Biochemist: The target is a HAD hydrolase, family IA, variant 3, from Eubacteriales.

Target sequence: MLICVDLDGTLLDTIPANAASYRAALEEQGFTVTDEYYAERCNGGYYKEFLRPLMGGDPDPADVERVHDRKKELYGQFLHTVRPNRALFELLQNMRAAGHRLACVTTGSRRNATEVLSHFGCVCWFDLILTSEDVEKSKPDPEGYLRAMAQFGVTPAETMIFEDSGPGLAAAKASGAAVFKVEQF

Starting minibinder: MKKYKISQILLMANSFKVEGGNKGSLKKFIEELEEDLKELEKYADPEDVKKAKEFIKYLKEEKKK

A model of the two together, with the target as the first chain:
């Protein structure tokens, strides 16, 4: 089987690290974000969409890009705040040992995804890592999951997807594969 | 070959919820869990075996949807 896994809020609780790095970047521009707002309104989303309300509603696109680039630079300082989903870590290790293929499909950047997966020593578990840079359409569009299935020549009937909520869960459902919702951990 | 410990099956039961989609892959996953449980029930705590069987029953009911 192919096992597809979302990163943020699914494999790893990255909300504190993402919120802190965006907050530090936003504060350089005179804005801010709370952990609660990030968790409810930003997590699993696309930065061009969720940064606008935090930056006065209609910011210059160049300023949005500057905040996002700065967040990517700062993210590594907050990796100590990230918590692993122990149930999912154990399941994935067993499934890989049993000969199943693993893919990570994230709305995050390749830089930050690679940093956090390396921090937990699990980057090598994944036969494929698809990031925001690898797709034309972000979640809730199923493109990332459909591309993962195509890469391994598998059908939705041969695929399981783990997702936590929001756009990611919608993307997983739209792909046609079996969907497991990950509870809070 | 045994893939799971009884504690791992129980951890999965408490952590994941089937949420939809094509459930064909559940057939293979259920078969793997049932195969492992046949061996595990020879020496695992009977209450843990009962909980693992309840999880498998849950997955089977979700597969039928």
């Amino acid at each position: 089987m192919l096992i597809c896994v979302d990163l943020d809020g699914t494999l790893l609780d990255t909300i504190p690290a993402n919120a802190a790095s965006y907050r530090a970047a936003l504060e350089e521009q005179g804005f801010t974000v709370t952990d609660e707002y990030y968790a409810e309104r930003c997590n699993g989303g696309y930065y061009k969409e969720f940064l606008r309300p935090l930056m006065g509603g209609d910011p210059d696109p160049a300023d949005v890009e500057r905040v996002h680039d700065r967040k990517k630079e700062l993210y590594g300082q907050f990796l100590h705040t990230v918590r692993p989903n122990r149930a999912l870590f154990e399941l994935l290790q067993n499934m890989r040992a049993a000969g199943h293929r693993l893919a990570c499909v994230t709305t995050g950047s390749r830089r930050n995804a690679t940093e956090v997966l390396s921090h937990f020593g699990c980057v090598c578990w994944f036969d494929l890592i698809l990031t925001s840079e690898d797709v034309e359409k972000s979640k809730p569009d199923p493109e990332g999951y459909l591309r993962a299935m195509a890469q391994f020549g598998v059908t939705p009937a041969e695929t399981m997807i783990f997702e936590d909520s929001g756009p990611g869960l919608a993307a997983a459902k739209a792909s046609g594969a079996a969907v497991f919702k990950v509870e809070q951990f | 070959m045994k893939k799971y410990k009884i504690s791992q099956i129980l951890l999965m039961a408490n952590s994941f919820k089937v949420e939809g989609g094509n459930k064909g892959s559940l057939k293979k996953f259920i078969e793997e869990l049932e195969e492992d449980l046949k061996e595990l029930e020879k020496y695992a705590d009977p209450e843990d075996v009962k909980k693992a069987k309840e999880f498998i029953k849950y997955l089977k009911e979700e597969k039928k949807k």

The structures and binding effects here are computed and would need experimental confirmation.

Suppose Phe16→Met is introduced into the binder's strand. What happens to binding?

Structural biologist: Phe16 rests against the target's Ala87, Leu88, Phe162 and Val182. Predicted binding weakens sharply. Methionine keeps Leu88 and Phe162 and reaches Leu91, but loses Ala87 and Val182. A flexible chain probably fills this hydrophobic patch less well than a ring.

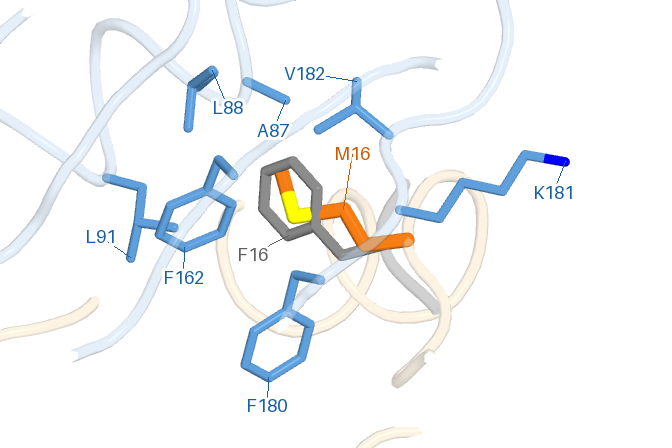
Phe16→Met, with the old side chain gray, the new one orange, and target residues including Leu88, Leu91 and Phe162 blue. Dashes in these pictures mark polar contacts in a single prediction; only those that persist from model to model count as bonds in the text.

Biochemist: Can the Phe16→Val variant out-bind the running best, still the starting design?

Structural biologist: It takes the same ring out of that patch, and is predicted to fall far short. Valine touches the target's Phe162, Phe180 and Val182 but misses Ala87 and Leu88, so it seems too short to span the site.

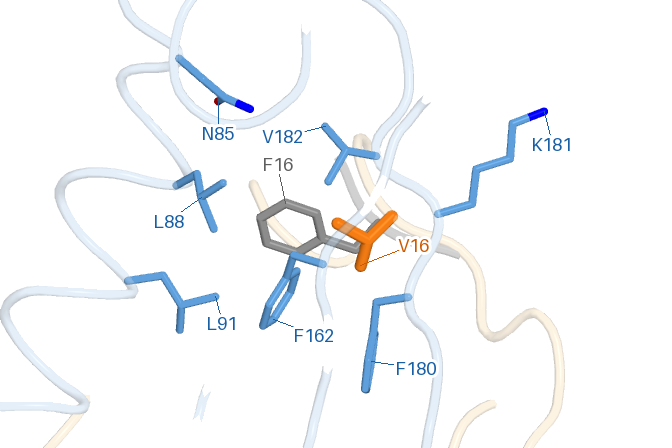
Phe16→Val among the target's Leu88, Phe162, Phe180 and Val182.

Biochemist: I'm curious whether Gly21→Val, in a binder loop, leaves the target bound more firmly.

Structural biologist: Gly21 only grazes the target's Gly176, Ala177 and Ala178. The modelled hold is about as firm as before, so glycine stays. Valine also makes little contact, and the binder's neighbouring Asn22 rearranges its hydrogen bonds without evident benefit.

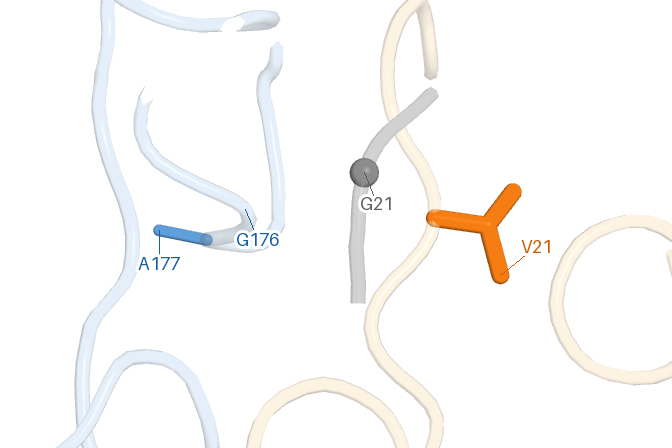
Gly21→Val beside the target's Gly176 and Ala177.

Biochemist: What does Glu19→Ser, in the strand, do to affinity?

Structural biologist: Glu19 lies against the target's Leu169, Val179 and Lys181, pairs with the Val179 backbone and forms a salt bridge with Lys173. The substitution reduces predicted affinity. Serine keeps the pairing and makes a backbone hydrogen bond to Lys173, but losing the salt bridge and the Leu169 contact probably costs more.

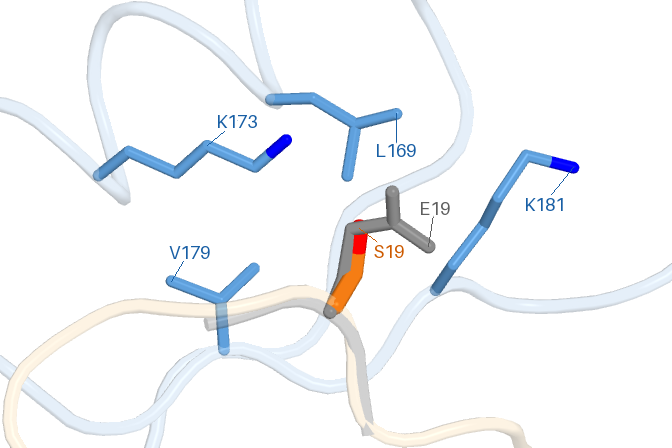
Glu19→Ser with the target's Leu169, Lys173, Val179 and Lys181.

Biochemist: Does Gly21→Leu strengthen or weaken the complex?

Structural biologist: This is again the glycine that skims target residues 176 to 178. The modelled complex weakens greatly. Leucine hardly engages them, and the nearby changes match those with valine, so the contacts don't explain the difference.

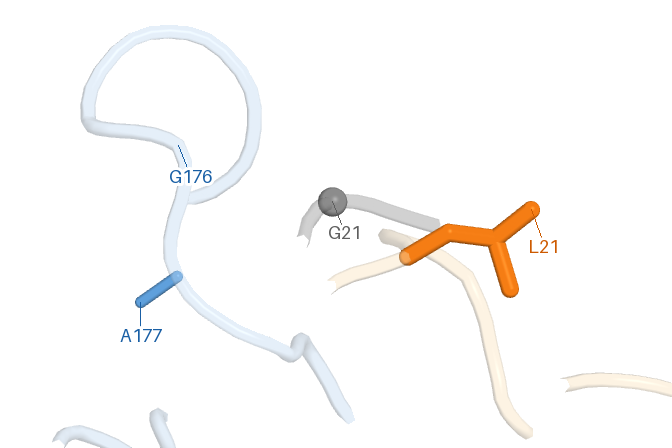
Gly21→Leu beside the target's Gly176 and Ala177.

Biochemist: Suppose Glu32→Trp goes into the binder's second helix. What happens?

Structural biologist: Glu32 hydrogen-bonds to the target's His100. Binding is expected to become much weaker. Tryptophan trades that bond for contact with the target's Met95 and Ala98, while the binder's Leu26 and Leu59 come off the target's Phe180. Its bulk may shift how the helices sit.

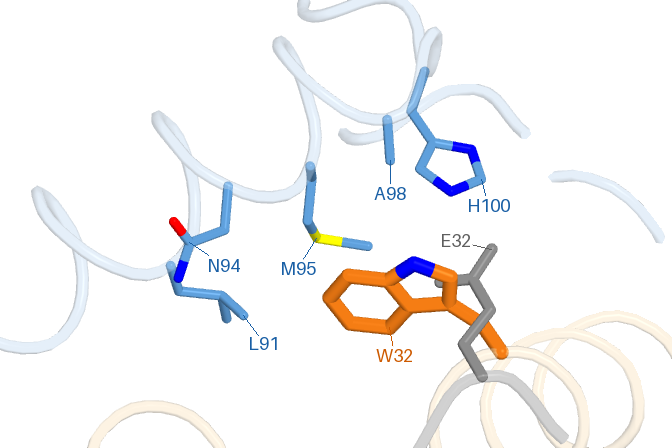
Glu32→Trp near the target's Met95, Ala98 and His100.

Biochemist: Can the Val18→Ala variant out-bind the running best?

Structural biologist: Val18, on the strand, leans on the target's Phe180. The variant falls short in the prediction. Alanine still touches that ring but presumably covers less of it.

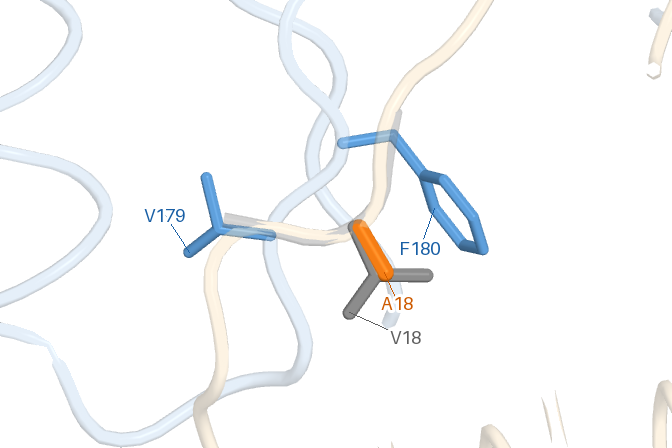
Val18→Ala beside the target's Val179 and Phe180.

Biochemist: I wonder whether Asn22→Asp leaves the target held more firmly.

Structural biologist: This loop asparagine touches the target's Pro156 and Ala157, and its backbone hydrogen-bonds to those of Gly176 and Ala178. The computed hold is about equally firm, so asparagine stays. Aspartate preserves all these contacts, suggesting that its similar shape matters more than its charge.

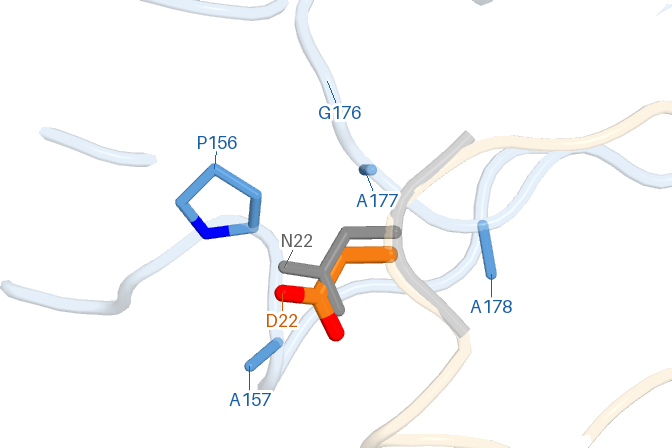
Asn22→Asp with the target's Pro156, Ala157, Gly176 and Ala178.

Biochemist: What does Ser25→Leu, in the second helix, do to affinity?

Structural biologist: Ser25 sits against the target's Glu158 and Thr159, bonding through its backbone to Ala157 and through its hydroxyl to the Thr159 backbone. Predicted affinity drops steeply. Leucine adds contact with the target's Met1 and Met160 but loses those hydrogen bonds, and the binder's Phe29, Glu32 and Leu59 lose contacts too. Such a close approach to the target backbone probably needs a small polar residue.

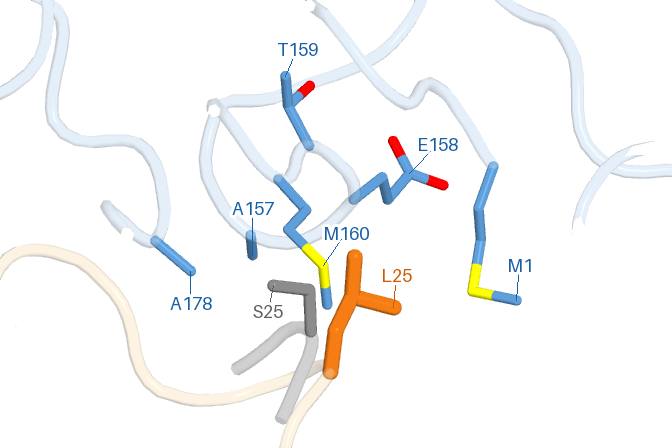
Ser25→Leu among the target's Ala157, Glu158, Thr159 and Met160.

Biochemist: Does Asn22→Tyr strengthen or weaken the complex?

Structural biologist: Asn22 is tucked against the target's Pro156 and Ala157, with backbone bonds to Gly176 and Ala178. The complex is predicted to be far weaker. No reliable binding arrangement emerges, so it is only a guess that the ring is too large for this spot.

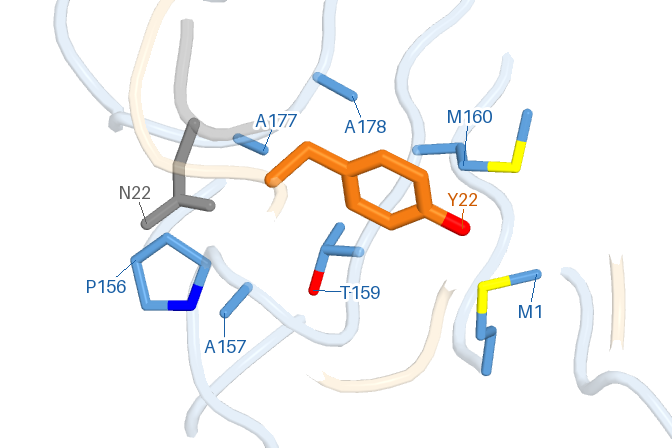
Asn22→Tyr with the target's Pro156, Ala157, Thr159 and Ala178.

Biochemist: Suppose the second helix carries Phe29→Tyr. What happens to binding?

Structural biologist: Phe29 nestles among the target's Leu91, Met95, Met160 and Phe180. Binding is expected to weaken. Tyrosine keeps the methionines but loses Leu91 and Phe180, perhaps because the ring must move to accommodate a hydroxyl in nonpolar surroundings.

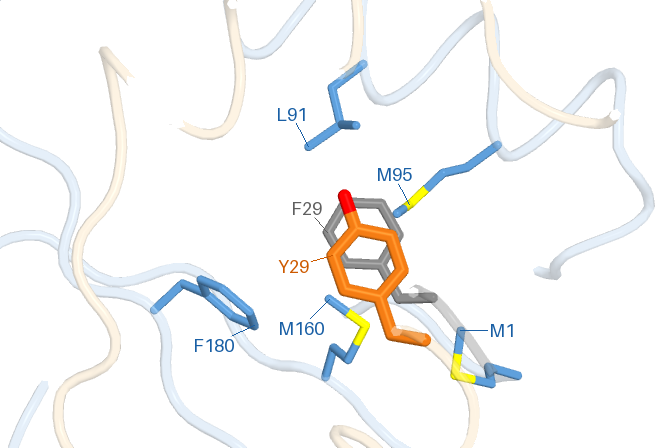
Phe29→Tyr among the target's Leu91, Met95, Met160 and Phe180.

Biochemist: Can the Gly21→Tyr variant out-bind the running best?

Structural biologist: Glycine has just that faint contact with target residues 176 to 178. The variant is predicted to fall far short. Tyrosine merely brushes the target's Ala177, and the contacts lost nearby are also lost with valine. Larger side chains may strain the binder's loop, though the contacts don't establish that.

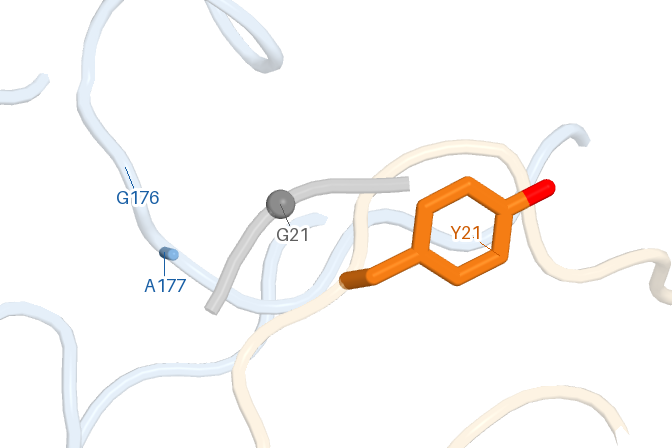
Gly21→Tyr beside the target's Gly176 and Ala177.

Biochemist: I'm curious whether Val18→Phe leaves the target bound more firmly.

Structural biologist: Valine's partner here is the target's Phe180. Yes, the predicted hold is firmer, and this variant becomes the running best. Phenylalanine keeps Phe180 and extends to the target's Ala178. Broader hydrophobic coverage probably outweighs the loss of the backbone bond between that alanine and the binder's Asn22.

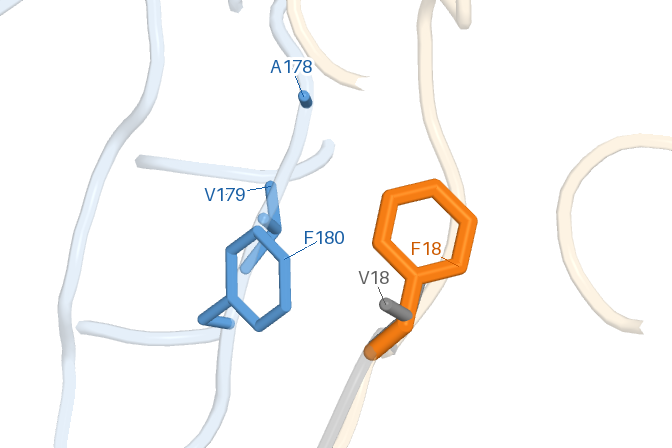
Val18→Phe with the target's Ala178, Val179 and Phe180.

Biochemist: Starting from that design, what does Phe18→Asn do to affinity?

Structural biologist: The ring covers the target's Ala178 and Phe180. Replacing it reduces computed affinity, so Phe18 stays. Asparagine touches Phe180 and hydrogen-bonds to the target's Val179 backbone, but gives up Ala178. Together with alanine and valine, this suggests that the position rewards nonpolar surface.

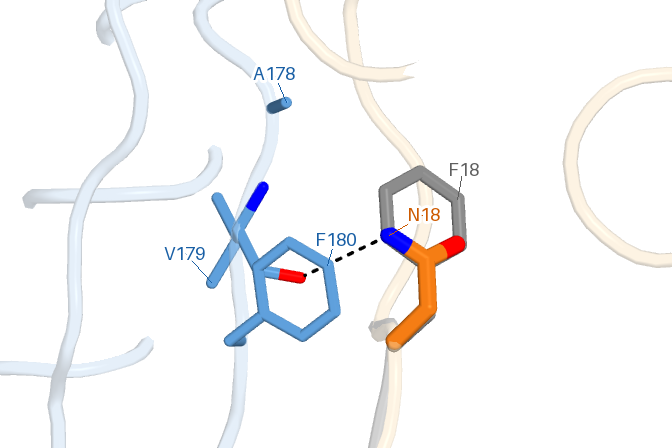
Phe18→Asn with the target's Ala178, Val179 and Phe180.

Biochemist: Does Ser15→Asn, at the end of the first helix, strengthen or weaken the complex?

Structural biologist: Ser15 bonds backbone to backbone with the target's Glu183. The substitution strengthens the modelled complex and joins Phe18 in the running best. Asparagine retains that bond, adds hydrogen bonds to the target's Asn85 and the Glu183 backbone, and touches Ala87 and Val182. The binder's Gln8 also gains a hydrogen bond to the target's Glu90. The longer amide probably reaches partners that serine cannot.

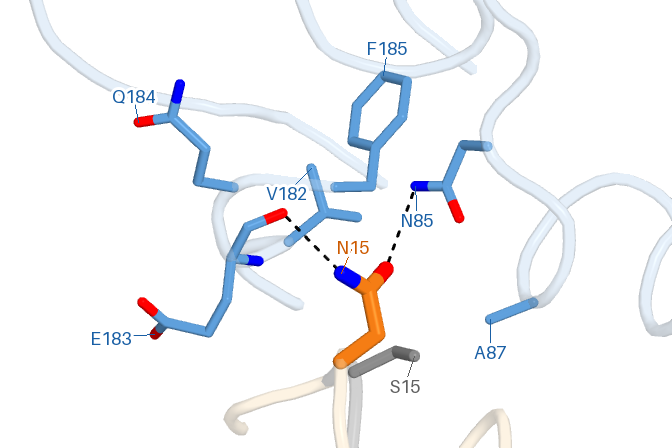
Ser15→Asn among the target's Asn85, Ala87, Val182 and Glu183.

Biochemist: Suppose Phe16→Met is introduced with Asn15 and Phe18 in place. What happens?

Structural biologist: Phe16 now contacts the target's Ala87, Leu88, Leu91, Phe162, Phe180 and Val182. Predicted binding weakens, so phenylalanine stays. Methionine holds only Leu88, Leu91 and Phe162. The binder's Asn15 also loses the target's Asn85 and Val182, and Gln8 loses its new bond, so the ring may help position other binder residues.

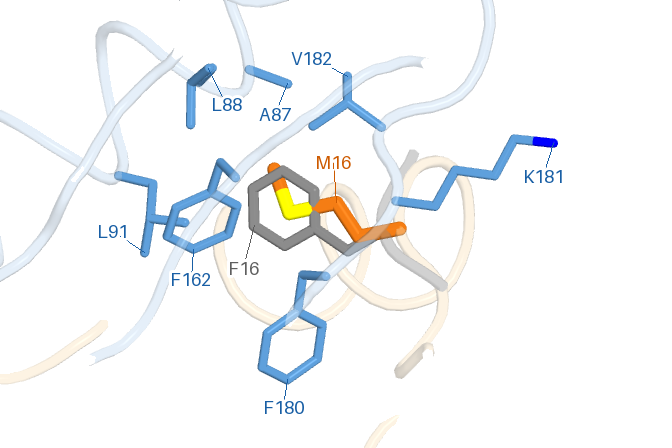
Phe16→Met among the target's Ala87, Leu88, Leu91, Phe162 and Val182.

Biochemist: Which design comes out best overall?

Structural biologist: The one carrying Val18→Phe and Ser15→Asn. It is predicted to bind better than the start, and its interface is modelled with confidence.

Final sequence: MKKYKISQILLMANNFKFEGGNKGSLKKFIEELEEDLKELEKYADPEDVKKAKEFIKYLKEEKKK

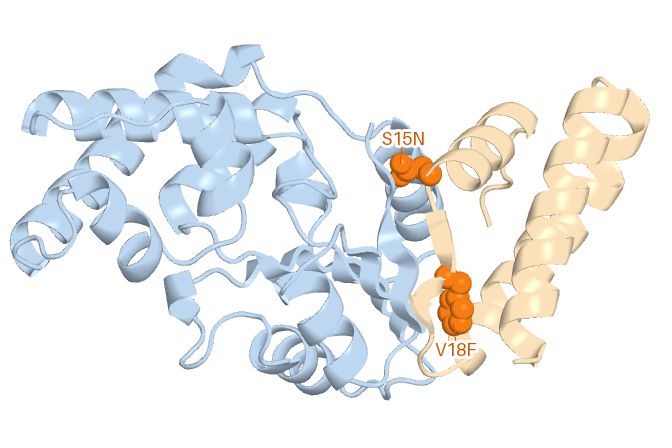
The whole final complex, with the target pale blue, the binder pale orange, and the binder's Asn15 and Phe18 side chains as orange spheres.

Biochemist: So what does this target want from a binder?

Structural biologist: The predictions favor a strand that pairs with the target backbone at Val179 and Lys181, supported by hydrophobic rings. On the binder, that means Phe16 in the patch around the target's Leu88 and Phe162, Phe18 over Ala178 and Phe180, and Phe29 against Met95 and Met160.

Around those rings, they favor well-placed polar binder residues: an amide at 15 to reach the target's Asn85, a glutamate at 19 for Lys173, a small hydrogen-bonding serine at 25, and glutamate over tryptophan at 32, near His100. In the binder's loop, glycine or valine serves at 21, and asparagine or aspartate at 22.

They disfavor methionine or valine at 16, small or polar residues at 18, serine at 19 and an added hydroxyl at 29. Large side chains at 21, 22, 25 and 32 fare especially poorly, even where they make new hydrophobic contacts.